Researcher: How does a nanobody grip a surface where polar loops, which need hydrogen-bond partners, lie beside greasy side chains that are best shielded from water? That is the problem posed by this site on the ribonuclease P protein component from Alphaproteobacteria.

The target sequence is: MINKIRLRKDFINIQNNGNKNVCSSFIIQSYKNNSHNQPSRFGFTASKKVGGAVVRNKAKRRMRELVYSLKDRFKEFGYDYVLIARKNIVDKKFEDLKKDLNNTLKKMFP

The starting nanobody is: EVQLVESGGGLVQAGGSLRLSCVASGIILSESHTAWYRQPPGNERDWVATIKKDKTGYADSVKGRFTVSRDNAKNTLYLQMNSLEPEDTATYYCWDSKKLIWGQGTLVTVSS

Predicted complex (target, then binder):
Amino acid sequence: MINKIRLRKDFINIQNNGNKNVCSSFIIQSYKNNSHNQPSRFGFTASKKVGGAVVRNKAKRRMRELVYSLKDRFKEFGYDYVLIARKNIVDKKFEDLKKDLNNTLKKMFP
Amino acid sequence: EVQLVESGGGLVQAGGSLRLSCVASGIILSESHTAWYRQPPGNERDWVATIKKDKTGYADSVKGRFTVSRDNAKNTLYLQMNSLEPEDTATYYCWDSKKLIWGQGTLVTVSS
Repeated sequence: MINKIRLRKDFINIQNNGNKNVCSSFIIQSYKNNSHNQPSRFGFTASKKVGGAVVRNKAKRRMRELVYSLKDRFKEFGYDYVLIARKNIVDKKFEDLKKDLNNTLKKMFP
Repeated sequence: EVQLVESGGGLVQAGGSLRLSCVASGIILSESHTAWYRQPPGNERDWVATIKKDKTGYADSVKGRFTVSRDNAKNTLYLQMNSLEPEDTATYYCWDSKKLIWGQGTLVTVSS
């Protein structure tokens, strides 16, 4: 299982102080935290702009699956990541989402 | 099948010591990065300690009191816990970064 960000203050810190990378289906915020040896954590959010509760839960589940599929492309330690769903994430082909994520990660970690 | 099994938990008095073990099967711990977490009753799971190849790291709350180590021959992760405090009461889990799996946990209760 992926290590989760749970505290609201941590989401706010990443929003305010992290780097932001946007693609059509999601946004990734990344923040290099002070603990090099703490395993990287992941947060998943979907606002009401994405849809009702069922749609938002589907969006979060798809983003979790994406992170699992490309786990080796993320920094294993020392980072906090927040993935923010955008409207088309629930309908886009999973393989196209993987391409989007892989390209975004190349920009983040050249 | 990959499996992590914790053991060594129990009841201990404040100031005491305990050593936890996490035996791995289906994965080689020396080729992975592993960590200990704990979940206090009614609370979220918190990071405790990490062991990578040659490096260790600790949460501030346990620095100087806890030591993580690995026995490669036994494929076993250890957590030595000294100077235990009631706030250390939790279910302790080992975690593997390569397979993203958790053990089932071992309960540590520290009484004052």

Modeller: Every structure and outcome here is a model's prediction, and none is an experimental measurement. Numbering runs sequentially along each chain, without an antibody scheme.

At the start, the binder's framework residues Tyr37, Trp47 and Trp102 meet the target's Asn3, its Asn37 to Pro39 loop and its Met1, respectively. Binder Glu44 forms a salt bridge with target Arg6. Of the binding loops, CDR1 and CDR2 reach the target's Phe77 and nearby loop residues, while CDR3 extends to the helix carrying Tyr68 and Lys71.

Researcher: The first trial is Gly57→Leu, in the binder's CDR2. How does it fare?

Modeller: Predicted affinity is far lower, so the starting design stays. Gly57 only grazes the target's Asn37, and with leucine there is no reliable binding arrangement. Glycine may provide clearance or a backbone shape that larger residues cannot, although such a faint contact does not settle the cause.

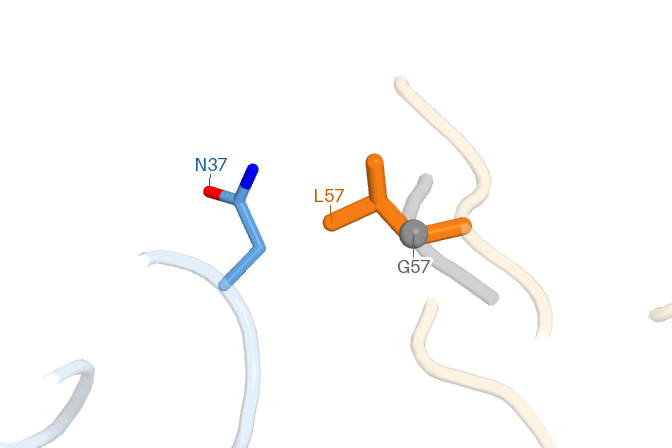
Gly57→Leu near target Asn37, with old side chains in gray, new ones in orange and target residues in blue. Each close-up shows one of several predicted models, with close polar atoms joined by dashes; some don't hold up in repeat predictions, and the text doesn't count them.

Researcher: What about Thr50→Ser in CDR2 together with Ser97→Asp in CDR3?

Modeller: The pair ranks far lower and is dropped. Thr50 hydrogen-bonds to the backbone of target Asn37 and rests against Phe77, while Ser97 hydrogen-bonds to target Glu76. The variant cannot be placed with confidence. Serine lacks threonine's methyl group, and aspartate could repel Glu76, so either swap might be responsible.

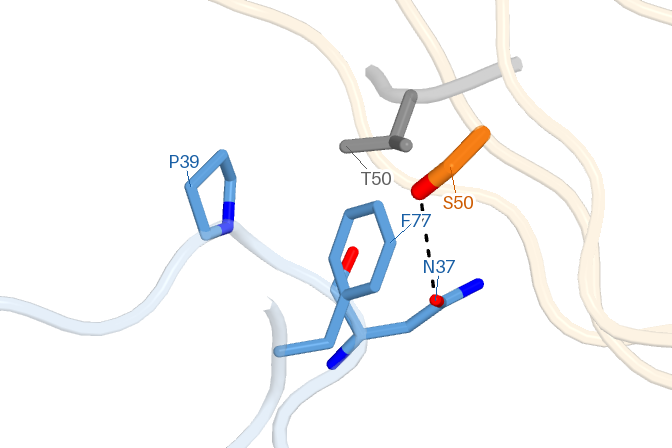
Thr50→Ser with target Asn37, Pro39 and Phe77.

Researcher: And Ser97→Phe with Leu100→Val, both in CDR3?

Modeller: That scores far below the starting design, which is kept. Leu100 lies against the target's Tyr68 and Lys71, and its backbone hydrogen-bonds to that of Met1. Valine has less reach, and phenylalanine has no hydroxyl for Glu76. With no dependable model of the complex, their effects cannot be separated.

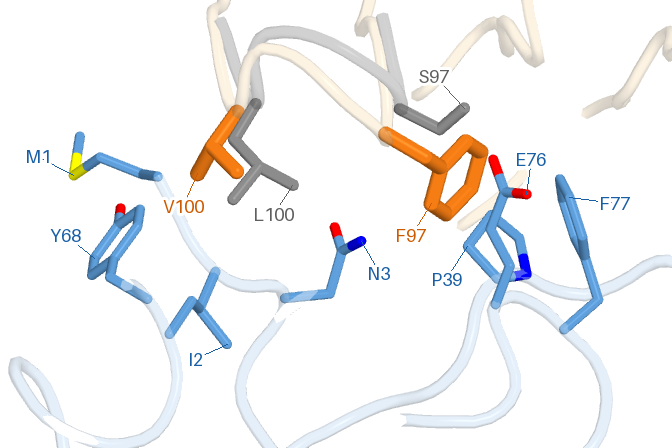
Leu100→Val and Ser97→Phe laid onto the earlier design's pose, with target Met1, Ile2, Asn3, Pro39, Tyr68, Glu76 and Phe77.

Researcher: What does Leu100→Tyr do on its own?

Modeller: Predicted affinity is higher, and this becomes the best design so far. Tyrosine keeps the contacts with target Tyr68 and Lys71, adds Ile2, and hydrogen-bonds to the backbone of Asn3 in place of Met1. Elsewhere, binder Trp102 gains a hydrogen bond to the Met1 backbone, and binder Arg45 a backbone hydrogen bond to target Arg6. The ring probably helps by spanning the gap between the target's N-terminus and its helix.

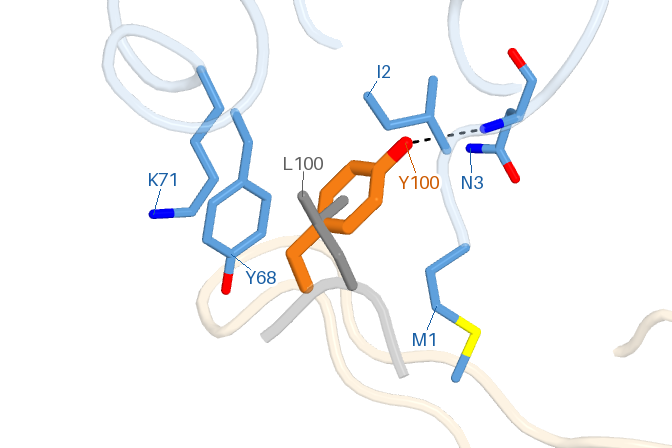
Leu100→Tyr with target Met1, Ile2, Asn3, Tyr68 and Lys71.

Researcher: With Tyr100 in place, how does Lys52→Ile in CDR2 compare?

Modeller: It is computed to be strongly unfavorable, so lysine stays. Lys52 hydrogen-bonds to the target's Asn37 and the backbone of His36, while leaning on Asn37 and Phe77. Isoleucine retains only the Phe77 contact. The hydrogen bonds from binder Ser97 to Glu76 and from Tyr100 to Asn3 also disappear. This position seems to need a polar tip as well as a greasy stem.

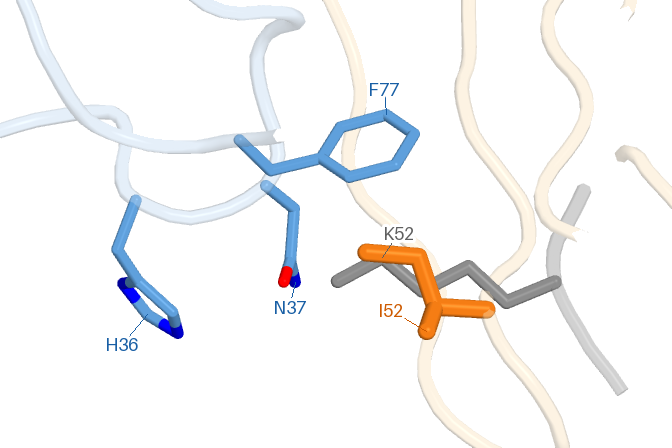
Lys52→Ile with target His36, Asn37 and Phe77.

Researcher: What happens with Thr50→Asn?

Modeller: The design ranks far lower and is set aside, with no trustworthy placement on the target. Here Thr50 nestles against both Asn37 and Phe77 while bonding to the Asn37 backbone. Asparagine can form hydrogen bonds too, but its amide is probably a poor substitute for threonine's methyl beside an aromatic ring.

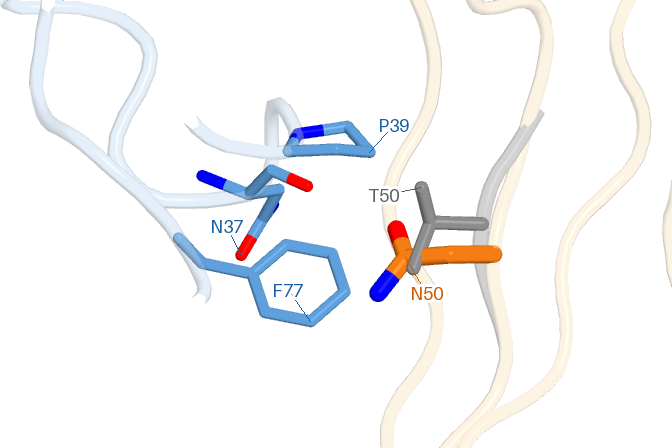
Thr50→Asn with target Asn37, Pro39 and Phe77.

Researcher: How about Gly57→Glu combined with Ser97→Arg?

Modeller: Predicted affinity is much lower, and neither is kept. Arginine might look like a natural partner for the target's Glu76, which Ser97 touches and hydrogen-bonds to, but no convincing complex emerges. The variant also replaces the glycine beside target Asn37, so arginine cannot be judged alone.

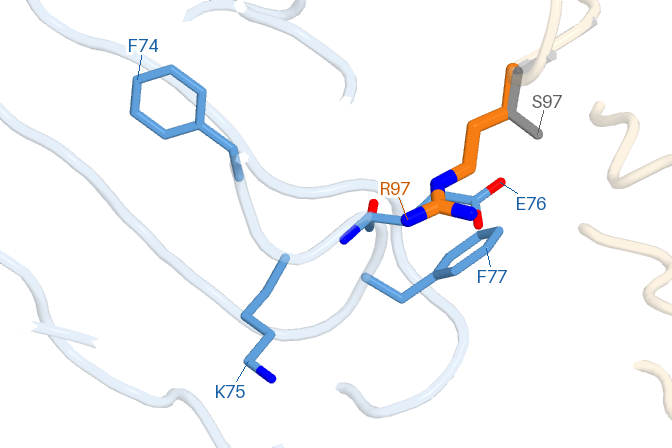
Ser97→Arg laid onto the earlier design's pose, with target Phe74, Lys75, Glu76 and Phe77.

Researcher: What comes of His33→Leu in CDR1 with Tyr100→Asp?

Modeller: Together they score far below the best design so far and are discarded. His33 hydrogen-bonds to target Glu76 and sits against Phe77, and leucine's side chain cannot supply that bond. Aspartate puts a small charged group where a ring covered target Ile2 and Tyr68. Both are plausible costs, but the binding geometry is too uncertain to tell.

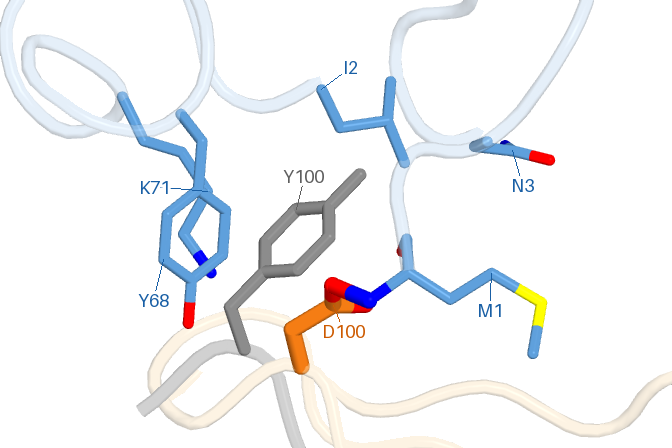
Tyr100→Asp with target Met1, Ile2, Asn3, Tyr68 and Lys71.

Researcher: And Lys52→Phe alongside Ser97→His?

Modeller: This combination is computed to be very unfavorable and is not retained. The model finds no clear way to seat it. Phenylalanine, like isoleucine, cannot make lysine's hydrogen bonds to target His36 and Asn37, which could explain the drop. Histidine's effect beside Glu76 remains unknown.

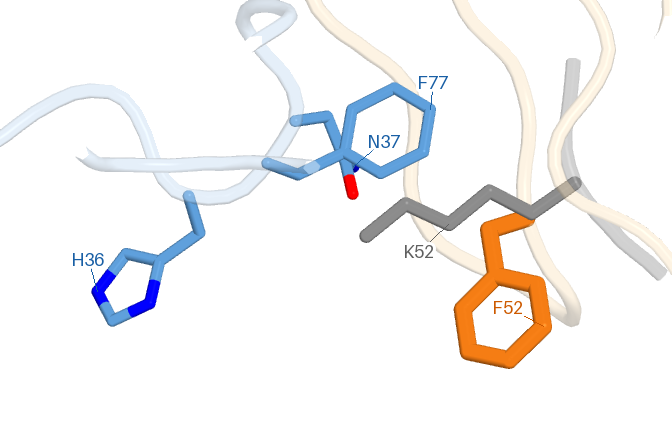
Lys52→Phe with target His36, Asn37 and Phe77.

Researcher: Where does Thr56→Leu, in CDR2, rank?

Modeller: About level with the best design so far, so threonine stays. Either residue only brushes target Asn37, suggesting that this position is peripheral. Binder Ser97 loses its hydrogen bond to Glu76 without an evident penalty, a hint that this bond is dispensable.

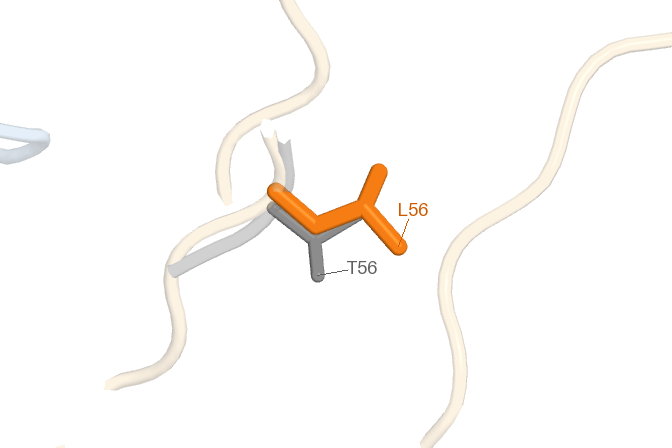
Thr56→Leu, with no target residue close enough to be drawn.

Researcher: What about His33→Tyr with Tyr100→Leu?

Modeller: Predicted affinity is far lower, and both swaps are dropped. Leucine gives up the ring that reached target Ile2, but it merely restores the starting residue. The start has a defined interface and this variant does not, which points to Tyr33. It may be too long for histidine's place beside target Glu76 and Phe77.

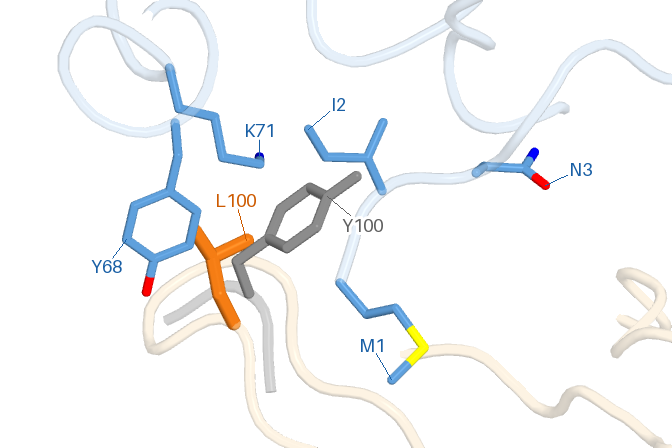
Tyr100→Leu with target Met1, Ile2, Asn3, Tyr68 and Lys71.

Researcher: How do Lys55→Thr in CDR2 and Tyr100→Trp do together?

Modeller: They rank higher, and both are carried into the best design so far. Trp100 keeps contact with target Ile2, Tyr68 and Lys71 and also reaches Phe42 and Val67. A backbone hydrogen bond with Met1 replaces tyrosine's bond to Asn3, and binder Arg45 loses its bond to Arg6. Lys55 has no consistent contact, and Thr55 just skims target Asn37. Broader hydrophobic burial by tryptophan is the likelier explanation, but the trial does not isolate it.

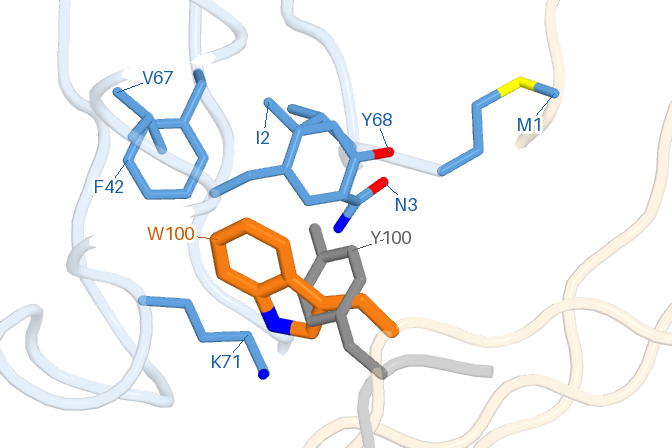
Tyr100→Trp with target Met1, Ile2, Asn3, Phe42, Val67, Tyr68 and Lys71.

Researcher: On that background, what of Thr50→Asn paired with Gly57→Tyr?

Modeller: The pair scores far below it and is rejected. Asn50 keeps the hydrogen bond to the target's Asn37 backbone but loses threonine's close fit against Asn37 and Phe77. Tyr57 now presses against Asn37, while binder Lys52 loses its hydrogen bond to that residue. The ring may disturb the loop contacts, though Asn50 is already costly alone in the earlier trial.

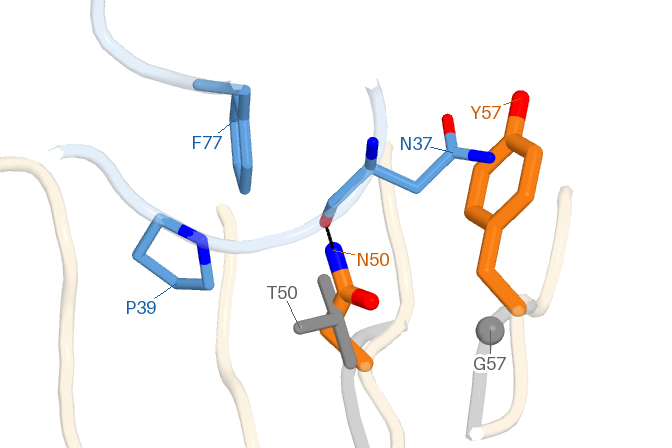
Thr50→Asn and Gly57→Tyr with target Asn37, Pro39 and Phe77.

Researcher: What is the effect of Trp100→Val?

Modeller: It is computed to be highly unfavorable, so tryptophan remains. Valine still touches target Tyr68 and Lys71, but loses Ile2, Phe42, Val67 and the backbone bond with Met1. Binder Thr50 also loses its snug contact with Asn37, and regaining the bond from Arg45 to Arg6 does not compensate. Hydrophobic character apparently needs enough size to cover this patch.

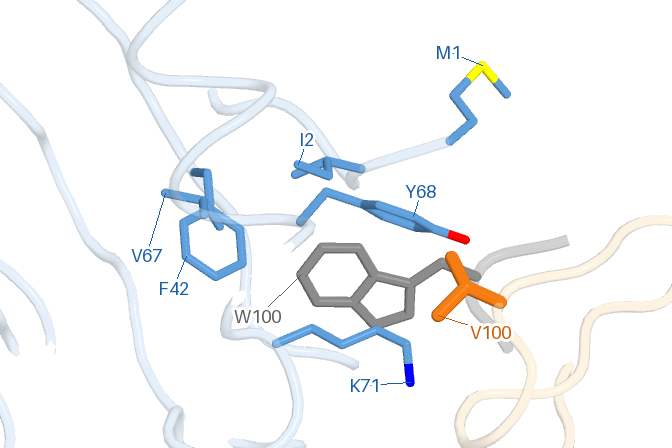
Trp100→Val with target Met1, Ile2, Phe42, Val67, Tyr68 and Lys71.

Researcher: And Ser97→Val by itself?

Modeller: Predicted affinity is essentially unchanged, and serine is kept. Valine gives up the hydrogen bond to target Glu76 but lies against both Glu76 and Phe77. Binder Trp95 gains contact with target Asn3, while His33 loses some with Glu76. Nonpolar contact seems able to stand in for serine's bond.

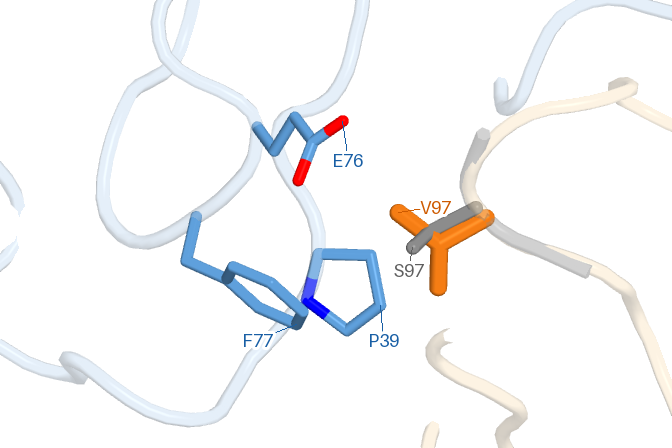
Ser97→Val with target Pro39, Glu76 and Phe77.

Researcher: What about Ser97→Phe with its CDR3 neighbour Lys98→Glu?

Modeller: That ranks far lower and is not adopted, and how it would sit on the target is unresolved. Lys98 lightly contacts the target's Lys71, Asp72 and Glu76, so glutamate could be repelled by the acidic pair. Phenylalanine may also crowd serine's place beside Glu76. Neither explanation is tested separately.

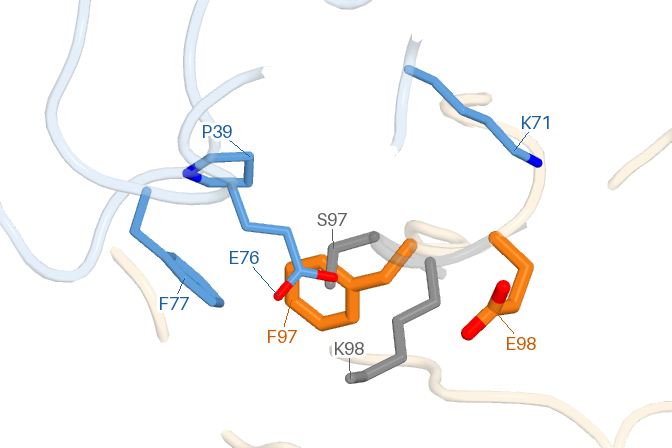
Ser97→Phe and Lys98→Glu with target Pro39, Lys71, Glu76 and Phe77.

Researcher: How do Trp95→Phe and Ser97→Pro, both in CDR3, compare?

Modeller: They score about the same as the best design so far, which stays. Phe95 preserves tryptophan's contact with target Pro39 and adds Asn3. Pro97 trades Glu76 for Pro39 and Phe77, and binder Ala35 also meets Pro39. Meanwhile, His33 loses some contact with Glu76, and Lys52 its hydrogen bond to Asn37. The gains and losses appear to balance.

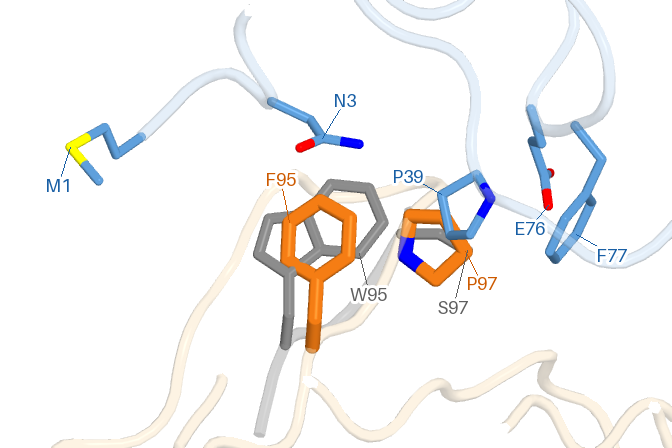
Trp95→Phe and Ser97→Pro with target Met1, Asn3, Pro39, Glu76 and Phe77.

Researcher: Which design is best overall?

Modeller: The one carrying Lys55→Thr and Leu100→Trp relative to the start. Its predicted affinity is far higher than the starting design's, although confidence in the modelled interface is only moderate.

Its sequence is: EVQLVESGGGLVQAGGSLRLSCVASGIILSESHTAWYRQPPGNERDWVATIKKDTTGYADSVKGRFTVSRDNAKNTLYLQMNSLEPEDTATYYCWDSKKWIWGQGTLVTVSS

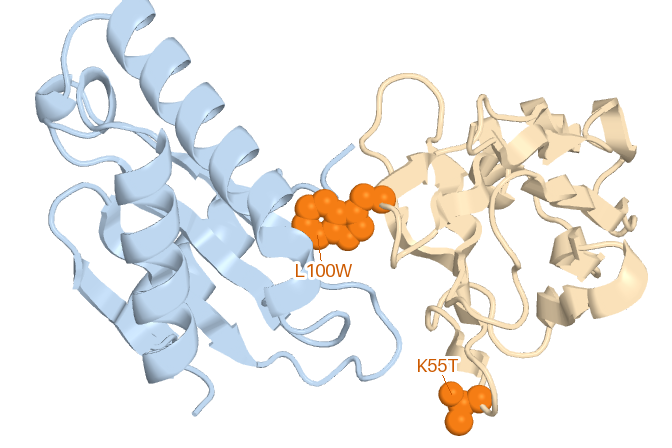
The whole final complex, with the target pale blue, the binder pale orange and the side chains that differ from the start as orange spheres.

Researcher: So what does this target want from a binder?

Modeller: The predictions favor a large aromatic residue at binder position 100, with tryptophan covering the target's Ile2, Phe42, Val67, Tyr68 and Lys71. Around the target's Asn37 loop, Glu76 and Phe77, they favor residues that combine hydrogen bonding with close contact: the binder's His33, Thr50 and Lys52. Binder Tyr37, Glu44, Trp47 and Trp102 supply framework contacts, though these positions are never varied.

There is more freedom at binder position 56, and phenylalanine at 95 is tolerated alongside Pro97. Position 97 accepts compact serine, valine or proline, while bulky or charged residues there appear only in pairs that rank far lower. The predictions argue against a small side chain at 100, a purely hydrophobic one at 52, asparagine at 50 and, less certainly, replacing His33 or Gly57.